Interviewer: The target is peptide deformylase from Candidatus Terrybacteria.

Its sequence: MPATQPSALVLRGHPALHAHADPVKDFLPLLALTQAMRQLMETHDGIGIAAPQVGESLRLFLVAKELFPPEVQNKLLSDVFVNAKIVRRSFKRIKDEEGCLSVPGVYGTVARPERITMESQTLSGKKFRIAASGLLARVLQHELDHLDGTLFIDKAVRETLHELLPDGTLQPWNP

The starting minibinder: MKEYLENLDKLTDEEIEEFIEESFEMGFDAVIISREEGFFLYNKKDSNKSIVYDKKDKEYIEK

Backbone model:
């Protein structure tokens, strides 16, 4: 099924967000799809976006280039991750706050491995590994979860789930 | 570091793992490595200490 030019994010409840995404076999249509995904991510001030969030059940996600210094953003780095999988996880876990464009206004604390190694392909199908810690590791794991039908609210510490209201106040949130 | 440059495309998975661990031991915060394209070692505290090797450009930037 060829990728379309998506115009909007899908929200919690959409089938693609709750399914196990399909491996990418045909890389040719990915350029247009990732360009559309990148634009949606930027418009919504996101730091990552996965194909299921635009209704595409493909193992594809990308991260914001701003996670890297400007001088290296367009050299060796791939901001696109195709058919990614984690091949190593640290035992040490770190709690930090997460949010998701597909669960708007909701935030929660998620414990995740501090460091991971992820194997992935570029848009041209070339394999690479990324080992990361900190925010980058968290974003990579968050986006990978979307490919397995998992939202951050499924992993969050329940009592930390909250909603940010338009007036800036916080209130408890229950899924 | 230079020994990985000359044999990048022939590294075993175990040698890639060693490269990654050595890089974290040296104080880098992220490692990207591709047998076909090169590697990037990211230093969050000082981006001038980050190292990029791009196999296609044969460019090696080392602080």
């Amino acid at each position: 099924m060829p990728a379309t030019q998506p115009s909007a994010l899908v929200l919690r409840g959409h089938p693609a967000l709750h399914a196990h995404a399909d491996p990418v076999k045909d890389f040719l249509p990915l350029l247009a799809l990732t360009q559309a995904m990148r634009q949606l991510m930027e418009t919504h001030d996101g730091i990552g976006i996965a194909a299921p969030q635009v209704g595409e059940s493909l193992r594809l996600f990308l991260v914001a280039k701003e996670l890297f210094p400007p001088e290296v953003q367009n050299k060796l780095l791939s901001d696109v991750f195709v058919n990614a999988k984690i091949v190593r996880r640290s035992f040490k876990r770190i709690k930090d706050e997460e949010g998701c464009l597909s669960v708007p206004g909701v935030y929660g604390t998620v414990a995740r491995p501090e460091r991971i190694t992820m194997e992935s392909q570029t848009l041209s199908g070339k394999k690479f590994r990324i080992a990361a810690s900190g925010l980058l590791a968290r974003v990579l794991q968050h986006e990978l979860d979307h490919l397995d039908g998992t939202l951050f609210i499924d992993k969050a510490v329940r009592e930390t789930l909250h909603e940010l209201l338009p007036d800036g106040t916080l209130q408890p949130w229950n899924p | 570091m230079k020994e990985y440059l000359e044999n990048l495309d022939k590294l075993t998975d175990e040698e890639i793992e060693e490269f990654i661990e050595e890089s974290f031991e040296m104080g880098f915060d992220a490692v990207i490595i591709s047998r076909e394209e090169g590697f990037f070692l990211y230093n969050k505290k000082d981006s001038n200490k980050s190292i990029v090797y791009d196999k296609k450009d044969k460019e090696y930037i080392e602080k």

Designer: Every structure here, and every gain, loss or unchanged result, is a computational estimate rather than a measurement.

Interviewer: The first round makes the binder replacements V31T and S50F. V31 has a backbone hydrogen bond with target A131, while S50 has no steady target contact. What happens?

Designer: Predicted binding is stronger, and this becomes the baseline. T31 keeps the backbone bond, and F50 rests against target E71 and V72. Binder Y42 also reaches target F68. The new ring plausibly buries more surface, though neither replacement is tested alone.

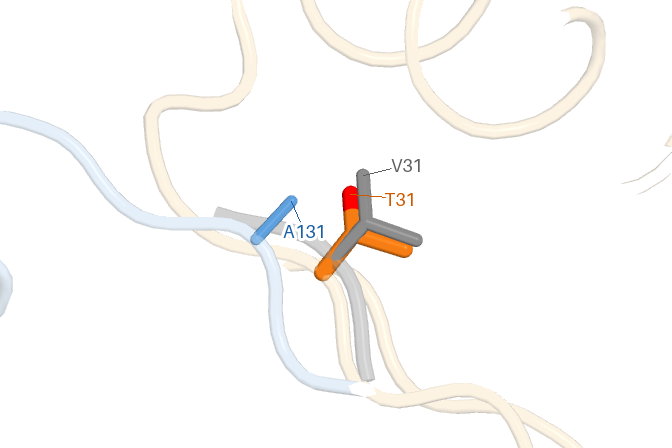
Binder replacement V31T beside target A131, with the old side chain gray, the new one orange and target residues blue. These views use one predicted model apiece and draw its polar contacts as dashes; the text counts only contacts that most of the models share.

Interviewer: Next come E21Y and E36D. Binder E21 forms a salt bridge with target R115, and E36 lies against target K126.

Designer: The modelled interaction gets weaker, so both are dropped. Y21 finds no steady partner, whereas D36 still meets K126. The lost charge pair is the likelier cause.

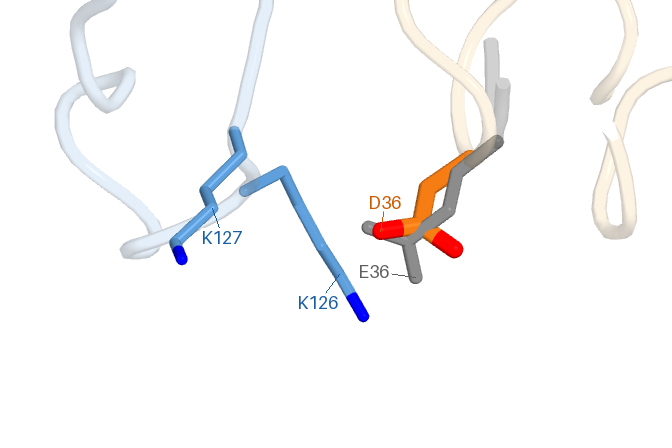
Binder E36D with target K126 and K127.

Interviewer: What about A30V, in the binder's first strand? The alanine only grazes target A131, A132 and L136.

Designer: That brings a predicted gain and joins the baseline. V30 nestles against target I130 and L136. Valine suits a strand and probably fills hydrophobic space that alanine leaves open.

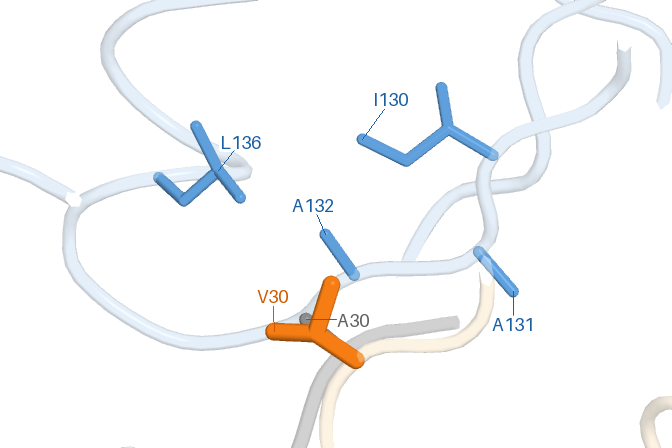
Binder A30V among target I130, A131, A132 and L136.

Interviewer: Now F40Y with I61M. Binder F40 sits against target V72, and I61 brushes target K75.

Designer: Predicted affinity is lower, and the baseline stands. Y40 hydrogen bonds to the backbone of V72 and adds contact with target K75 and L76, while M61 leans on K75. These added contacts don't explain the loss.

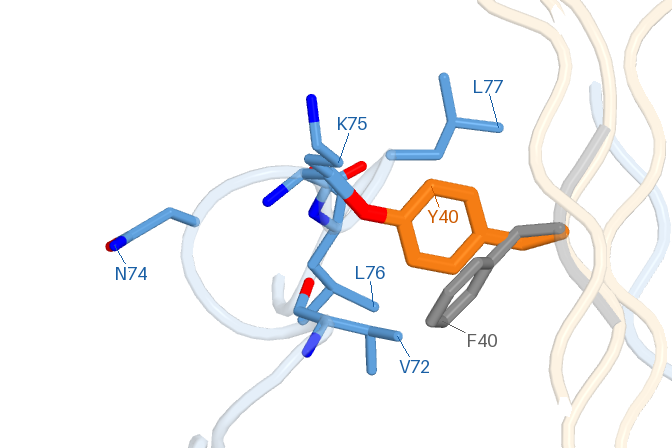
Binder F40Y near target V72, K75, L76 and L77.

Interviewer: How do E17D and I33R fare? Binder E17 makes salt bridges with target R88 and R129, and I33 pairs with R129 backbone to backbone.

Designer: Predicted binding is much weaker, so neither stays. D17 holds only R129, R33 loses the backbone bond, and the binder shifts. Binder D13 loses its bridge to R129, and V30 its hydrophobic contacts. Disrupted strand pairing may be responsible, but the two replacements can't be separated here.

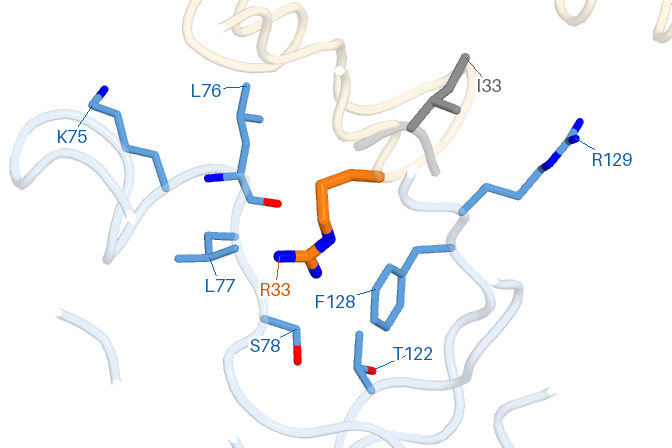
Binder I33R with target L77, F128, R129 and nearby residues.

Interviewer: Then S34I. This binder serine hydrogen bonds to the backbone of target K127 and touches target F128.

Designer: It gives a large predicted loss and is discarded. I34 contacts target L77 and F128, but the hydrogen bond disappears, as does binder E36's contact with target K126. Extra hydrophobic surface apparently cannot replace a small, well-placed hydroxyl.

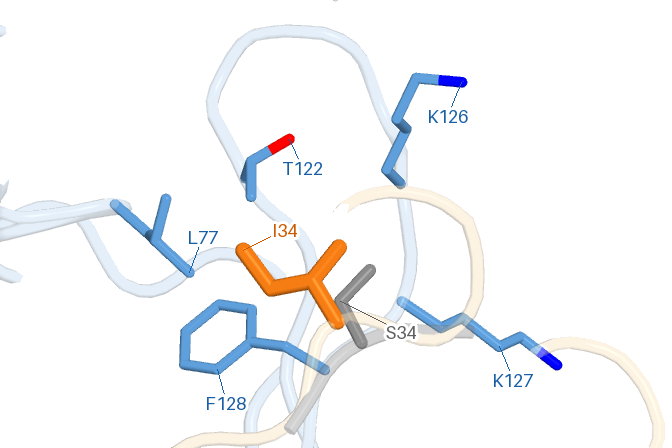
Binder S34I with target L77, K126, K127 and F128.

Interviewer: And I33E alone, where the binder's isoleucine has that backbone bond to target R129?

Designer: The modelled interaction gets far weaker, and isoleucine stays. E33 keeps the bond and even adds a salt bridge to R129, although binder E36 and E37 slip off target K126. Perhaps isoleucine supports the binder's own strand and core in a way charged residues cannot.

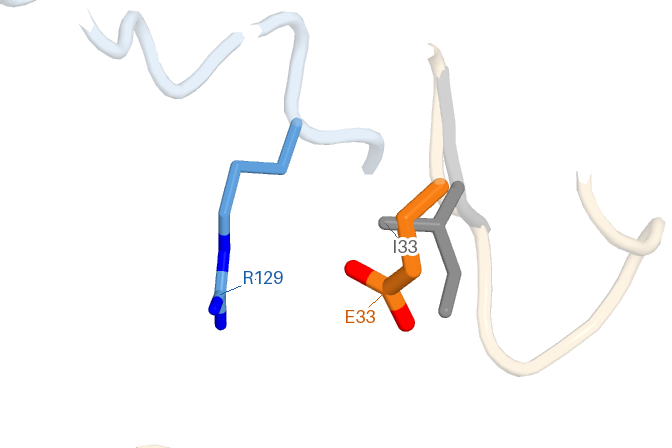
Binder I33E beside target R129.

Interviewer: The next round combines I32Y and E36D. Binder I32 touches target L77 and I130, and E36 touches target K126.

Designer: Predicted affinity is higher, and both enter the baseline. Y32 lies against target F128, D36 stays on K126, and binder F40 picks up L77. Contact between the aromatic rings may help, though this round alone can't assign credit.

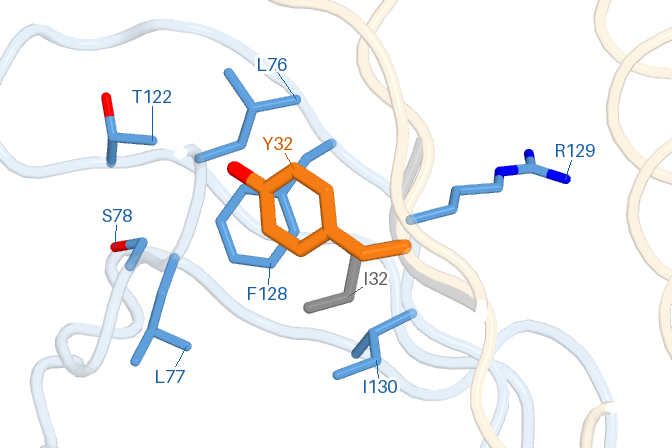
Binder I32Y among target L77, F128, I130 and their neighbours.

Interviewer: What does Y32I do, with D36 left in place? The binder's tyrosine currently rests on target F128.

Designer: Predicted binding is weaker, so Y32 remains. Isoleucine returns to target L77 and I130, and binder D54 loses target L76. This isolates position 32 and shows that the predictions prefer tyrosine, possibly for its fit against F128.

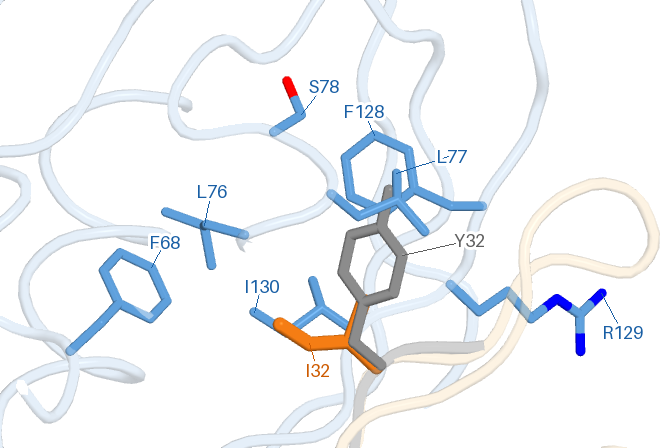
Binder Y32I with target L77, F128 and I130.

Interviewer: How about D54N? Binder D54 sits against target L76.

Designer: Predicted affinity is essentially unchanged, and the baseline keeps D54. N54 only skims target L77, while binder Y32 gains contact with target L77 and S78. The negative charge here seems to matter little.

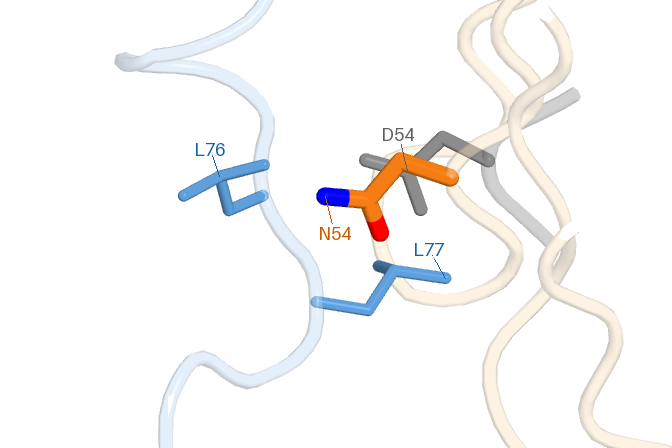
Binder D54N near target L76 and L77.

Interviewer: Now Y32H and Y53F. Binder Y32 meets target F128, and Y53 has only a glancing contact with target L76.

Designer: The pair produces a predicted loss and is set aside. H32 still meets F128, and F53 remains at the fringe of L76, so the contacts offer little explanation. Histidine's smaller, more polar ring might fit less well, but the hydroxyl removed from position 53 could also matter.

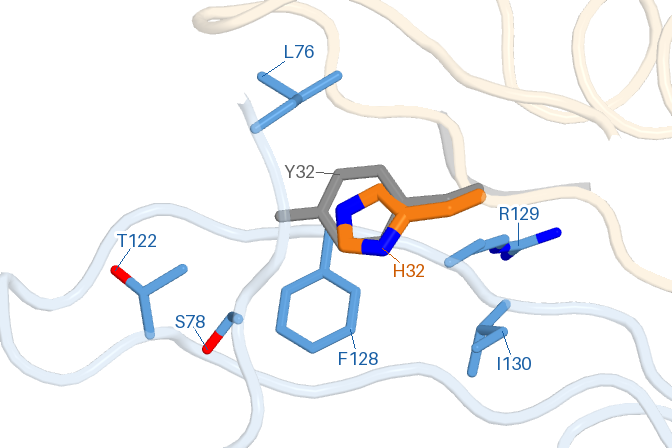
Binder Y32H with target F128 and surrounding residues.

Interviewer: Next is I33Y, again at the binder residue whose backbone bonds to target R129.

Designer: Predicted affinity is much lower, and I33 is retained. Y33 keeps the bond and leans on R129, but the binder shifts. Its F40 leaves target V72 and L77, and its Y42 leaves target F68. Arginine, glutamate and tyrosine all appear in large predicted losses, suggesting that isoleucine's compact, branched shape helps seat the binder.

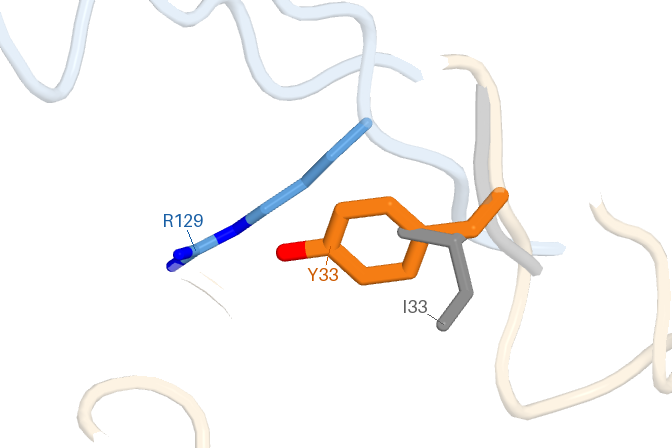
Binder I33Y beside target R129.

Interviewer: What about S34I together with F40Y? Binder S34 bonds to target K127's backbone and touches F128, while F40 covers target V72, L76 and L77.

Designer: The result is a large predicted loss, leaving the baseline as it is. I34 again trades the hydrogen bond for contact with L77. Y40 bonds to target K75's backbone but leaves V72 and L76. S34I alone was already very costly, so F40Y's share is unclear.

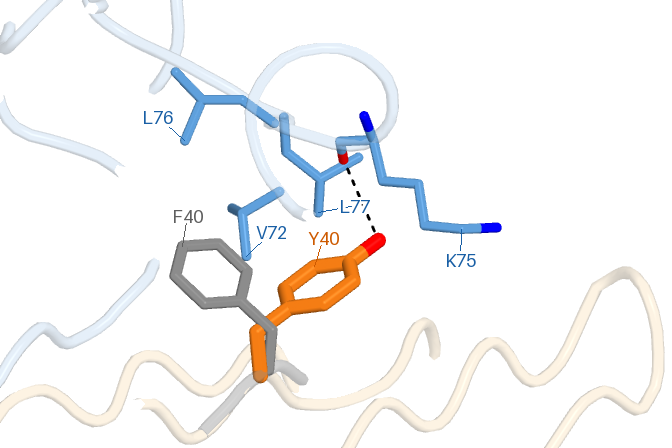
Binder F40Y with target V72, K75, L76 and L77.

Interviewer: Then E17D with S34T. Binder E17 now bridges to target R129, and S34 has its contacts with target K127 and F128.

Designer: The modelled interaction gets weaker, and neither is kept. D17 bridges to both target R88 and R129, and T34 preserves serine's contacts, though binder E37 loses target K126. Threonine's hydroxyl may be why the drop is milder than with isoleucine, but the cause of the drop itself is uncertain.

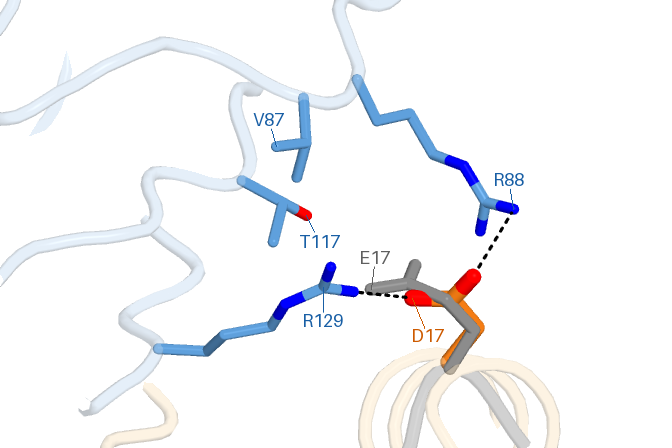
Binder E17D near target R88 and R129.

Interviewer: And E17L with E59Q? Binder E17 has its salt bridge to target R129, while E59 just brushes target K75.

Designer: Predicted binding is far weaker, so both glutamates stay. L17 only grazes target V87, R88 and T117, and Q59 has no steady contact. Losing the acid beside the target's arginines is the likelier explanation, although the replacements come together.

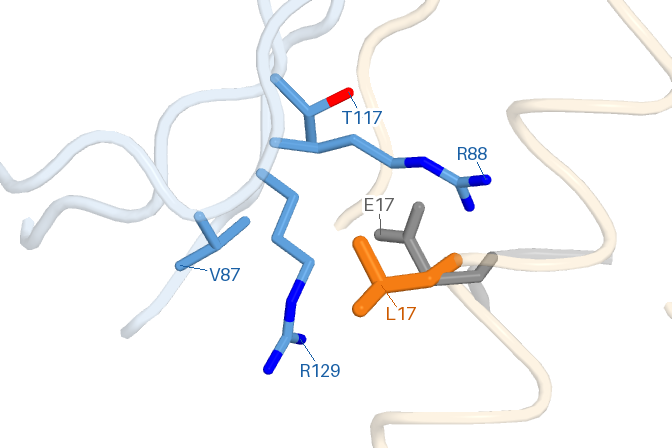
Binder E17L with target V87, R88, T117 and R129.

Interviewer: What happens with I16T? This isoleucine in the binder's helix makes only faint contact with target R129.

Designer: Predicted affinity is lower, and the replacement is dropped. T16 is equally peripheral, yet binder S34 loses target K127 and F128, and D36 loses K126. I16 may help hold the binder's helix against its sheet, positioning those residues indirectly.

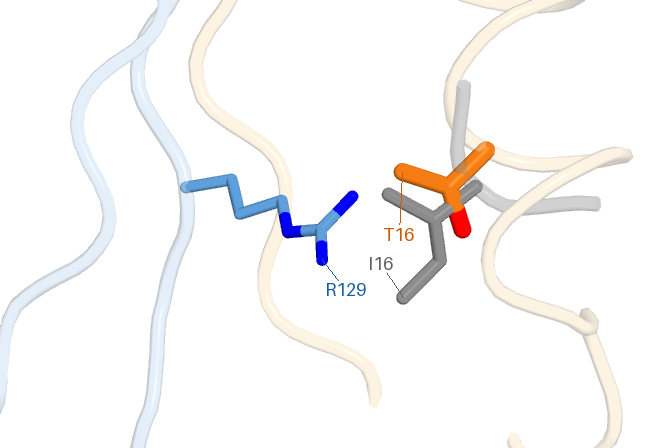
Binder I16T near target R129.

Interviewer: Which design is best overall?

Designer: The baseline carrying A30V, V31T, I32Y, E36D and S50F. Its predicted binding is much stronger than the starting design's, and its interface is modelled with confidence.

Its sequence: MKEYLENLDKLTDEEIEEFIEESFEMGFDVTYISRDEGFFLYNKKDSNKFIVYDKKDKEYIEK

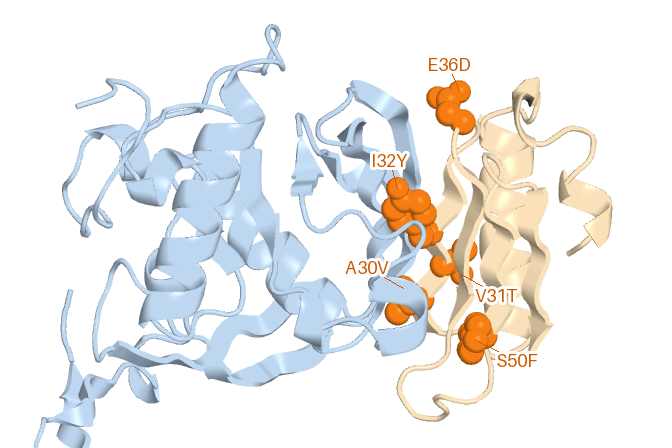
The final complex, with the target pale blue, the binder pale orange and side chains that differ from the start as orange spheres.

Interviewer: What does this target want from a binder?

Designer: The predictions favor a strand paired with the target's own, through backbone bonds from binder positions 31 and 33 to target A131 and R129. Along it, they favor valine at 30 against target I130 and L136, tyrosine at 32 against F128, isoleucine at 33, and serine at 34 for its bond to K127's backbone.

Beside that strand, the best model places aromatic binder residues F40, Y42 and F50 over the target's stretch from F68 to L77. Acidic binder residues D13 and E17 meet target R129, and D36 and E37 lie by target K126. Keeping binder E21 and the less obvious I16 also looks prudent, while position 54 tolerates asparagine.

The predictions argue against charged or bulky residues at binder position 33, a hydrophobic residue at 34 and, less certainly, removing the helix's acids or putting tyrosine at 40. An added contact is no guarantee of a predicted gain, especially when established contacts elsewhere give way.